Engineer: The target is a universal stress protein from Methanobacteriales: MFNTIMVPTDGSEYSQKAEDTALALAKKLDSTVVAVHIIDEKLIYPYEVLEEEGKSILHKVQEKGEEIGVKVDEILIVGSPTNDMAKITEKAGADLVVMSTHGKTGLERLIMGSVAESALKKIPVPVLLVKKG

The starting nanobody is: EVQLVESGGGLVQPGRSLTLSCAASGFTVGINLMGWYRQAPGKQRELVAAIMRSSINYADSVKGRFTISRDNAKNSIYLQMNSLRPEDTALYYCARILDVLNPGDYDYWGQGTQVTVSS

The predicted pose of the binder on its target:
Amino acid sequence: MFNTIMVPTDGSEYSQKAEDTALALAKKLDSTVVAVHIIDEKLIYPYEVLEEEGKSILHKVQEKGEEIGVKVDEILIVGSPTNDMAKITEKAGADLVVMSTHGKTGLERLIMGSVAESALKKIPVPVLLVKKG
Amino acid sequence: EVQLVESGGGLVQPGRSLTLSCAASGFTVGINLMGWYRQAPGKQRELVAAIMRSSINYADSVKGRFTISRDNAKNSIYLQMNSLRPEDTALYYCARILDVLNPGDYDYWGQGTQVTVSS
Repeated sequence: MFNTIMVPTDGSEYSQKAEDTALALAKKLDSTVVAVHIIDEKLIYPYEVLEEEGKSILHKVQEKGEEIGVKVDEILIVGSPTNDMAKITEKAGADLVVMSTHGKTGLERLIMGSVAESALKKIPVPVLLVKKG
Repeated sequence: EVQLVESGGGLVQPGRSLTLSCAASGFTVGINLMGWYRQAPGKQRELVAAIMRSSINYADSVKGRFTISRDNAKNSIYLQMNSLRPEDTALYYCARILDVLNPGDYDYWGQGTQVTVSS
């Protein structure tokens, strides 16, 4: 039974489709959604800007959940999209991950293409991929 | 692979000082949220000090006596412990905390280094 659904998001149109899928599924299953945004530890950007942007992305997912009666918890990560995904999934207490195949961030680039299989293998629970399209 | 290796523990007399070091590999200490935790025998682990960029927090019990610092060139964090008390006796762990909104728990930790404060 999928009780806790994690959705990694970068705020892009592609990630928003994954958010909507996770929320719709959580509504049908009476599950909690955990929205996760990852600030890549290697980015050379003003951190305050990245933090505020990440908070806004996560809050929008919570607002969408509130509109349909789905509880959404928010996790803002500073780390590595490729190396920390297993720990992030564990921290979220997730038994399902819903994610997009595409996006604006380096996370989406690492999940797609030749390295996608390796990254997916690191996630220790079922993964539902939401295609662009 | 993320690794955290603590060093610098030992047996010291009350009132003396000790510096703990934590060398990180597999990630960049940089802007990551890092901290020191300790666990005394028979007690729960507690946060001692945390650092992320310009923000530093200390447990009330060590405030004014302990100082956390970071050296990005060595990819390391440190804990300077002054005016040590027997109550500071514990196994000290270096930790990395991923969730910056809810930093009460840690996600990666090392094996720890023992600090014993005794006459």

How does it sit?

Analyst: All structures and outcomes here are computational estimates, not measurements. Numbering runs sequentially along each chain, not by an antibody scheme. In CDR3, binder L98 and V100 form backbone hydrogen bonds with target strand residues V78 and L76. Binder R96 makes salt bridges with target E41 and D84, and binder D107 with target K91. CDR1 meets the target loop at E41, while CDR2 rests on the target helix at Y47.

Engineer: What does T28→N + S54→G do?

Analyst: Binder T28 grazes target E41, and binder S54 has no steady partner. Predicted binding is essentially unchanged, so the parent sequence stays. Neither replacement adds a contact. Elsewhere, binder D105 gains a salt bridge to target K91, while binder R53 loses one to target E48.

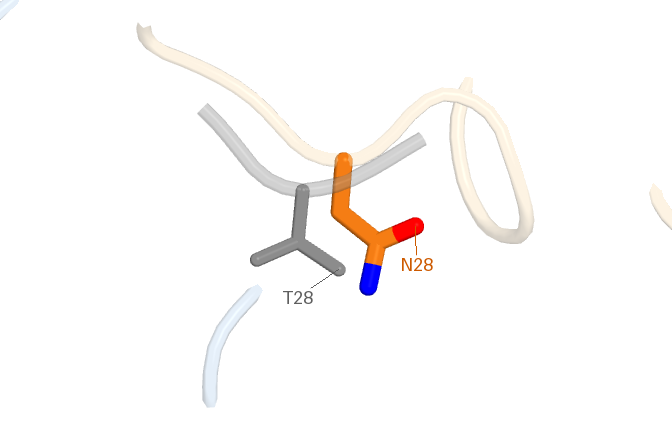
Binder T28→N, with the old side chain gray and the new orange; target residues, blue in close-ups, are too distant to appear. Throughout, dashed lines are the polar contacts of just the one model drawn; a bond that most other predictions lack is treated as absent in the text.

Engineer: And L98→V + L101→I + Y108→R?

Analyst: Binder L98 and Y108 both lie against target D84 and K87, and binder L101 against target K55 and L76. The calculation disfavors this design. No reliable pose emerges, and no single replacement can be blamed.

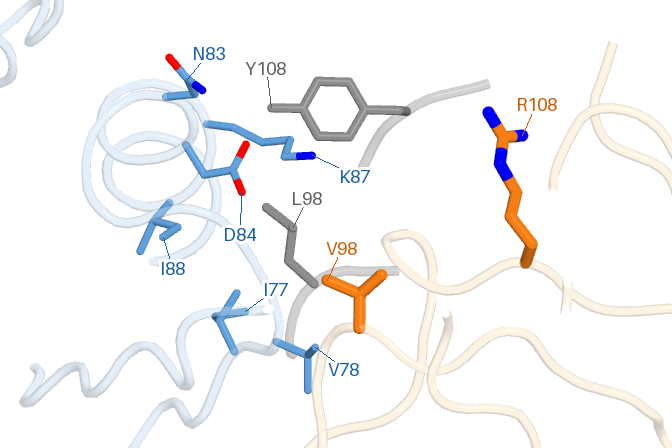
Binder L98→V + Y108→R near target I77, D84 and K87.

Engineer: How about R53→K + L98→M + Y108→E?

Analyst: This alters the same pair beside target D84, plus binder R53, which meets target Y47 and E48. It is predicted to diminish binding. The placement is uncertain, though glutamate might be repelled by target D84.

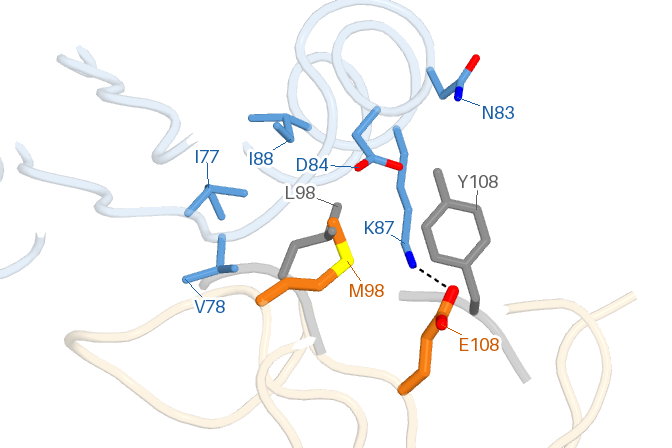
Binder L98→M + Y108→E near target I77, D84 and K87.

Engineer: What about T28→N + I97→G?

Analyst: Binder T28 only brushes target E41, and binder I97 makes no lasting contact. The pair is predicted to boost binding and enters the parent sequence. Neither position gains contacts, but binder D105 adds a backbone hydrogen bond to target K91. Glycine may let CDR3 settle differently.

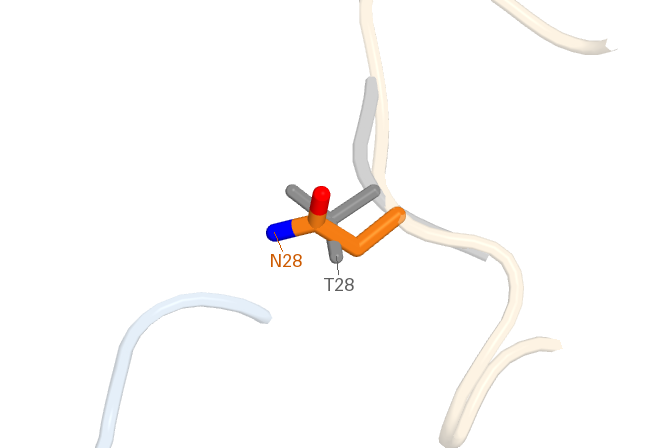
Binder T28→N, with no target residue near enough to draw.

Engineer: From there, S54→G + L101→D?

Analyst: Binder S54 is unengaged, while binder L101 rests on target K55 and L76. This design is disfavored. The aspartate pairs with target K55 but approaches the negative E51, and binder D105 loses its hydrogen bond. The salt bridge may not repay those costs here.

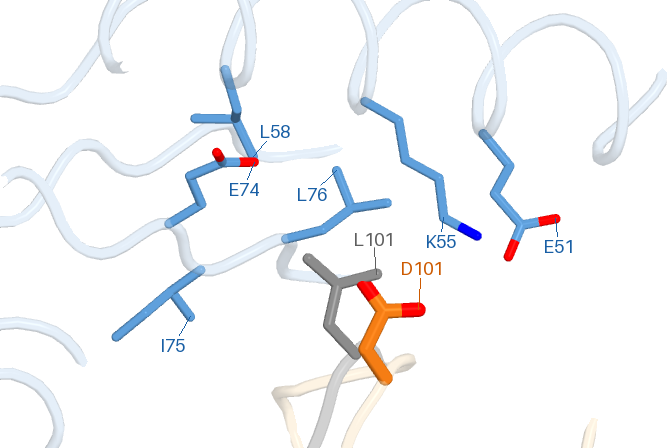
Binder L101→D among target E51, K55 and L76.

Engineer: What happens with N28→Q + D99→K?

Analyst: Binder N28 skims target E41, and binder D99 sits against target I75 and K91. Predicted binding falls sharply. There is no dependable pose, but a lysine beside target K91 plausibly brings repulsion.

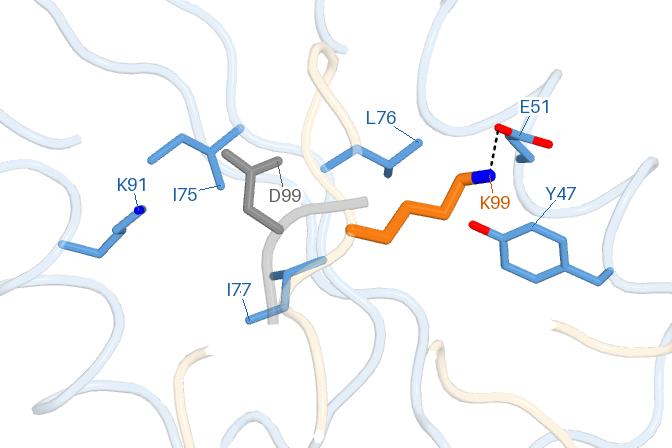
Binder D99→K near target I75 and K91.

Engineer: And F27→M + N32→D + L98→I?

Analyst: Binder F27 grazes target E41, binder N32 hydrogen-bonds to it, and binder L98 contacts target I77, V78 and D84. The calculation disfavors the set. Isoleucine keeps the leucine's contacts, whereas aspartate puts a negative charge beside target E41, making it the likelier culprit.

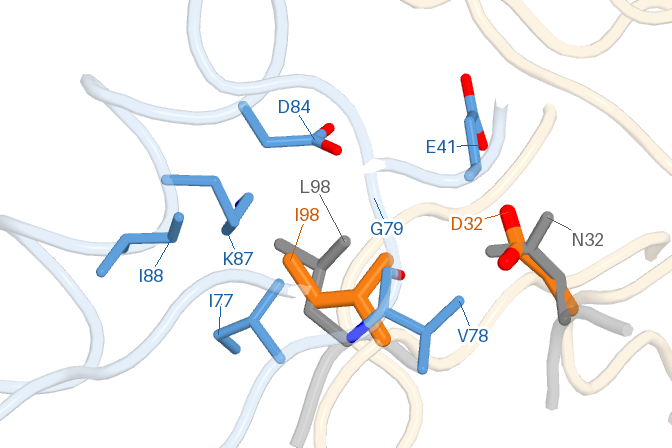
Binder L98→I + N32→D near target E41, I77 and D84.

Engineer: How does L101→W + N102→T + Y108→M fare?

Analyst: Binder L101 leans on target K55 and L76, binder N102 brushes target E74, and binder Y108 hydrogen-bonds to target D84. The design is strongly disfavored. Its pose is unresolved, though methionine lacks tyrosine's hydroxyl and tryptophan may crowd the site.

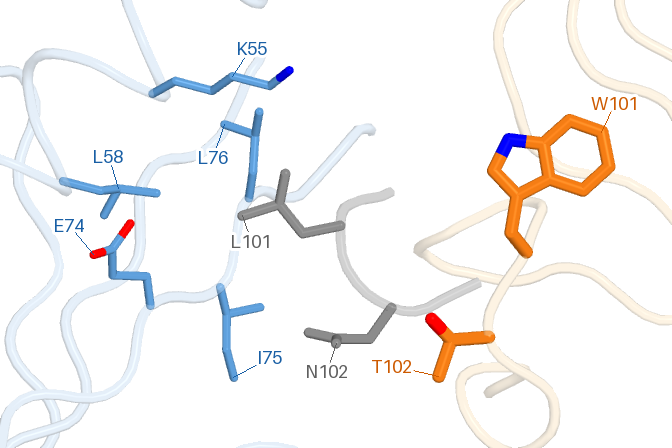
Binder L101→W + N102→T, laid onto the parent's pose near target K55, E74 and L76.

Engineer: What of I31→M + R96→H?

Analyst: Binder I31 touches target E41 and V78, and binder R96 bridges target E41 and D84. The prediction hardly moves, so the parent sequence stands. Methionine shifts to target Y45 and histidine has no steady partner. Either the salt bridges are dispensable or the new packing compensates.

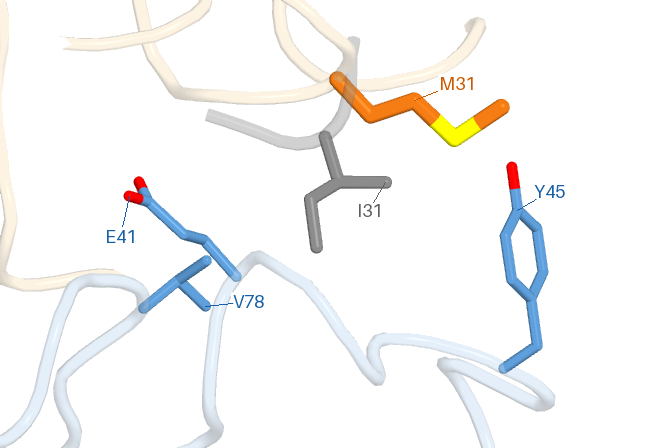
Binder I31→M with target E41, Y45 and V78.

Engineer: And G26→S + L98→P?

Analyst: Binder G26 just reaches target E41, while binder L98 pairs its backbone with target V78. These replacements are predicted to diminish binding greatly. No trustworthy pose results, but proline has no amide hydrogen and could disrupt that strand pairing.

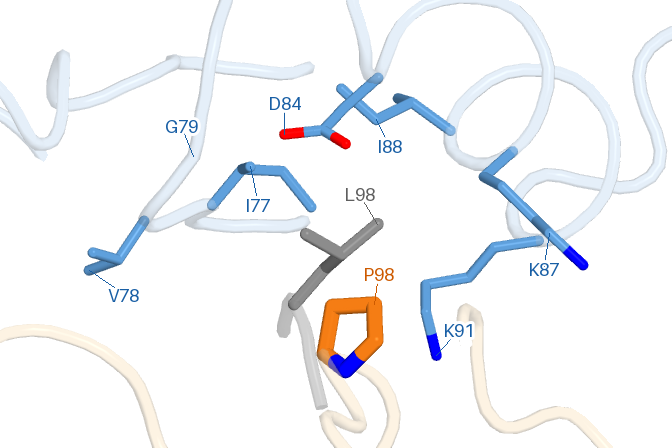
Binder L98→P, overlaid on the parent's pose beside target I77, V78 and D84.

Engineer: What about I31→H + N32→K?

Analyst: Both binder residues contact target E41, and the isoleucine also meets target V78. The calculation heavily disfavors this design. Without a reliable pose the cause is unclear, but offering target E41 a positive charge is not enough here.

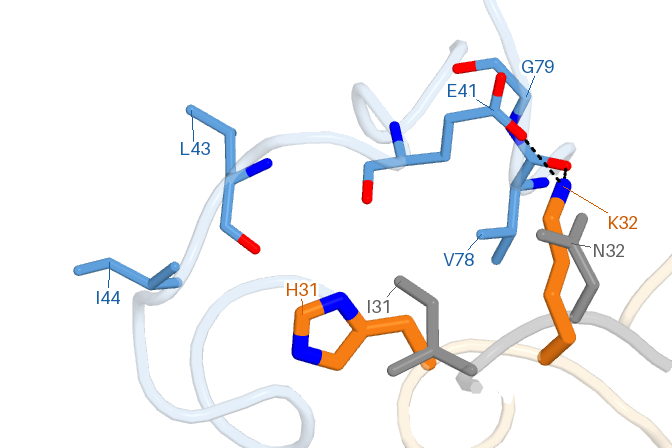
Binder I31→H + N32→K near target E41, L43 and V78.

Engineer: And N32→H + D99→S?

Analyst: Binder N32 hydrogen-bonds to target E41, and binder D99 lies against target I75 and K91. Expected binding drops steeply. The geometry is uncertain; disturbing the grip of both loops may be too costly.

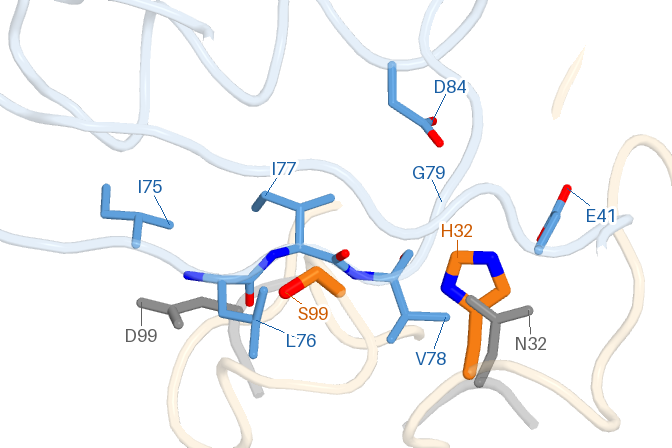
Binder D99→S + N32→H, superimposed on the parent's pose near target E41, I75 and V78.

Engineer: What does N32→Y + S54→R + D99→F give?

Analyst: It replaces those same partners of target E41, I75 and K91, along with the unengaged binder S54. The design is strongly disfavored and has no settled placement. Aromatic rings may fit poorly where small polar side chains sat.

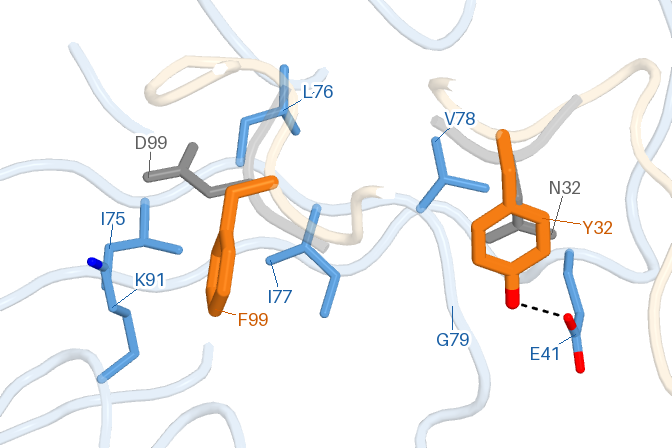
Binder D99→F + N32→Y near target E41, I75 and K91.

Engineer: How about L33→R + S54→G?

Analyst: Neither binder residue touches the target steadily. The calculation favors this design, which becomes the parent sequence. The new residues stay unengaged too. Binder D107 gains packing against target K87 while binder D105 loses its hydrogen bond, so the contacts do not clearly explain the gain.

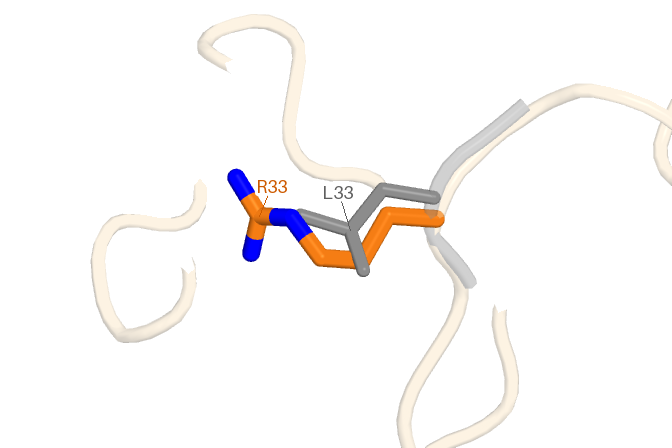
Binder L33→R, with no target residue within drawing range.

Engineer: Then F27→Y + N28→F + L101→H?

Analyst: Binder F27 and N28 graze target E41, and binder L101 covers target K55, E74 and L76. The combination is predicted to diminish binding. Tyrosine settles against target E41 as binder I31 leaves it, and histidine gives up target E74. The exchange may be a net loss of useful packing.

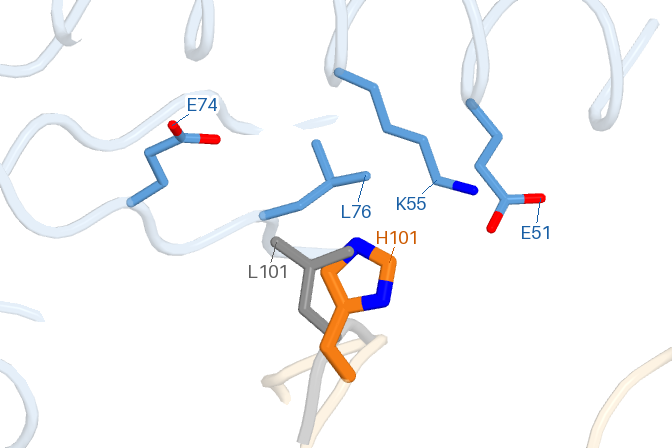
Binder L101→H beside target K55, E74 and L76.

Engineer: And R53→G + L101→D + G104→D?

Analyst: Binder R53 engages target Y47 and E48, binder L101 meets target K55, E74 and L76, and binder G104 has no steady partner. This is predicted to boost binding, and all three join the parent sequence. Glycine keeps only glancing contact, binder D104 is unengaged, and binder D101 again pairs with target K55 near E51. Meanwhile, binder N28 gains a backbone hydrogen bond with target E41 and packing against K42. Since L101→D also appears in a disfavored design, context seems to matter; perhaps removing the arginine lets CDR1 move closer.

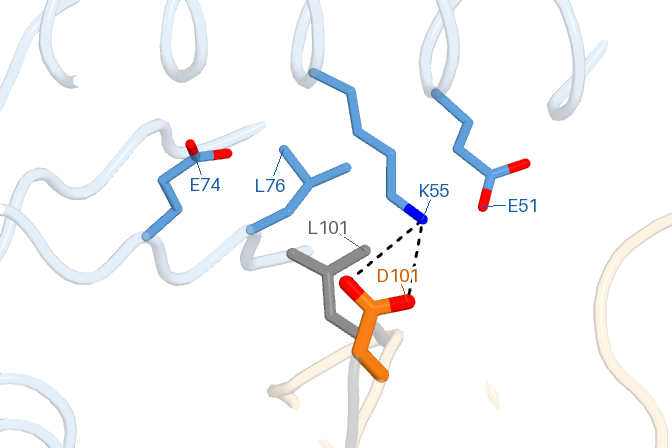
Binder L101→D beside target E51, K55 and L76.

Engineer: What about G26→P + N28→F + G30→Q?

Analyst: Binder G26 brushes target E41 and K42, and binder G30 target Y47. Binder N28 hydrogen-bonds to the backbones of target E41 and L43. The calculation disfavors the design. Phenylalanine and glutamine both reach target I44, but the bond to target L43 disappears, which may outweigh those additions.

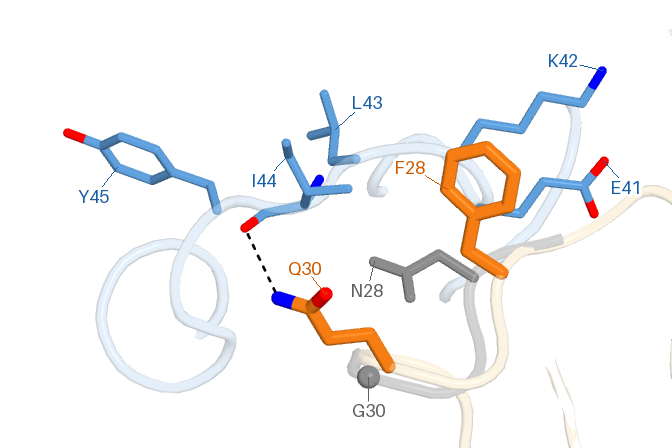
Binder N28→F + G30→Q along target E41, L43 and I44.

Engineer: And N28→V + G30→W?

Analyst: Binder N28 holds target E41, K42 and L43, while binder G30 skims target Y47. Predicted binding is greatly diminished. Both new residues scarcely reach the loop, and binder F27 and I31 lose packing, suggesting that CDR1 is pushed away.

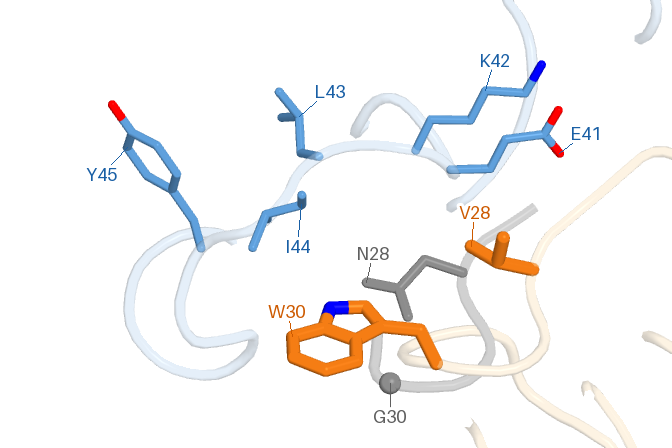
Binder N28→V + G30→W along target E41, L43 and I44.

Engineer: Which design comes out best?

Analyst: The one carrying T28→N + L33→R + R53→G + S54→G + I97→G + L101→D + G104→D. It is strongly favored over the start, with a confidently modelled interface: EVQLVESGGGLVQPGRSLTLSCAASGFNVGINRMGWYRQAPGKQRELVAAIMGGSINYADSVKGRFTISRDNAKNSIYLQMNSLRPEDTALYYCARGLDVDNPDDYDYWGQGTQVTVSS

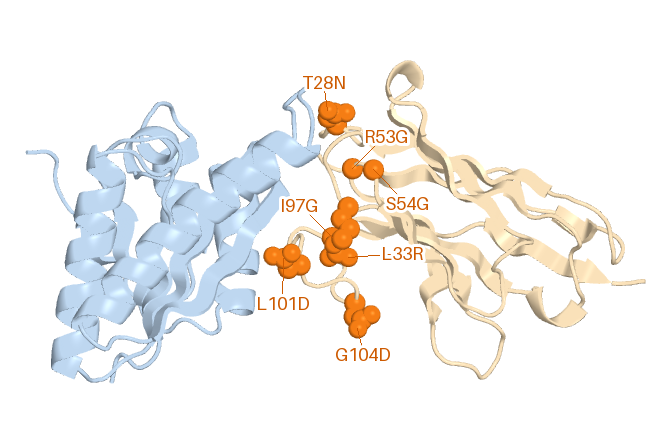
The whole final complex, with the target pale blue, the binder pale orange and side chains differing from the start as orange spheres.

Engineer: So what does this target want from a binder?

Analyst: The predictions favor backbone pairing with target L76 and V78 through the hydrophobic binder V100 and L98. Around that core, they favor binder aspartates 105 and 107 facing target K91, and binder Y108 hydrogen-bonding to target D84. At the target's E41 loop, they favor small hydrogen-bonding asparagines at binder 28 and 32, with hydrophobic packing from 31. Glycines at binder 53, 54 and 97 accompany gains, while aspartate at 101 appears to depend on context.

Because the replacements come in groups, individual preferences remain inferences. On the binder, the predictions argue against proline at 98, bulk at 30, an acid at 32 beside target E41, and giving up N32, D99 or Y108.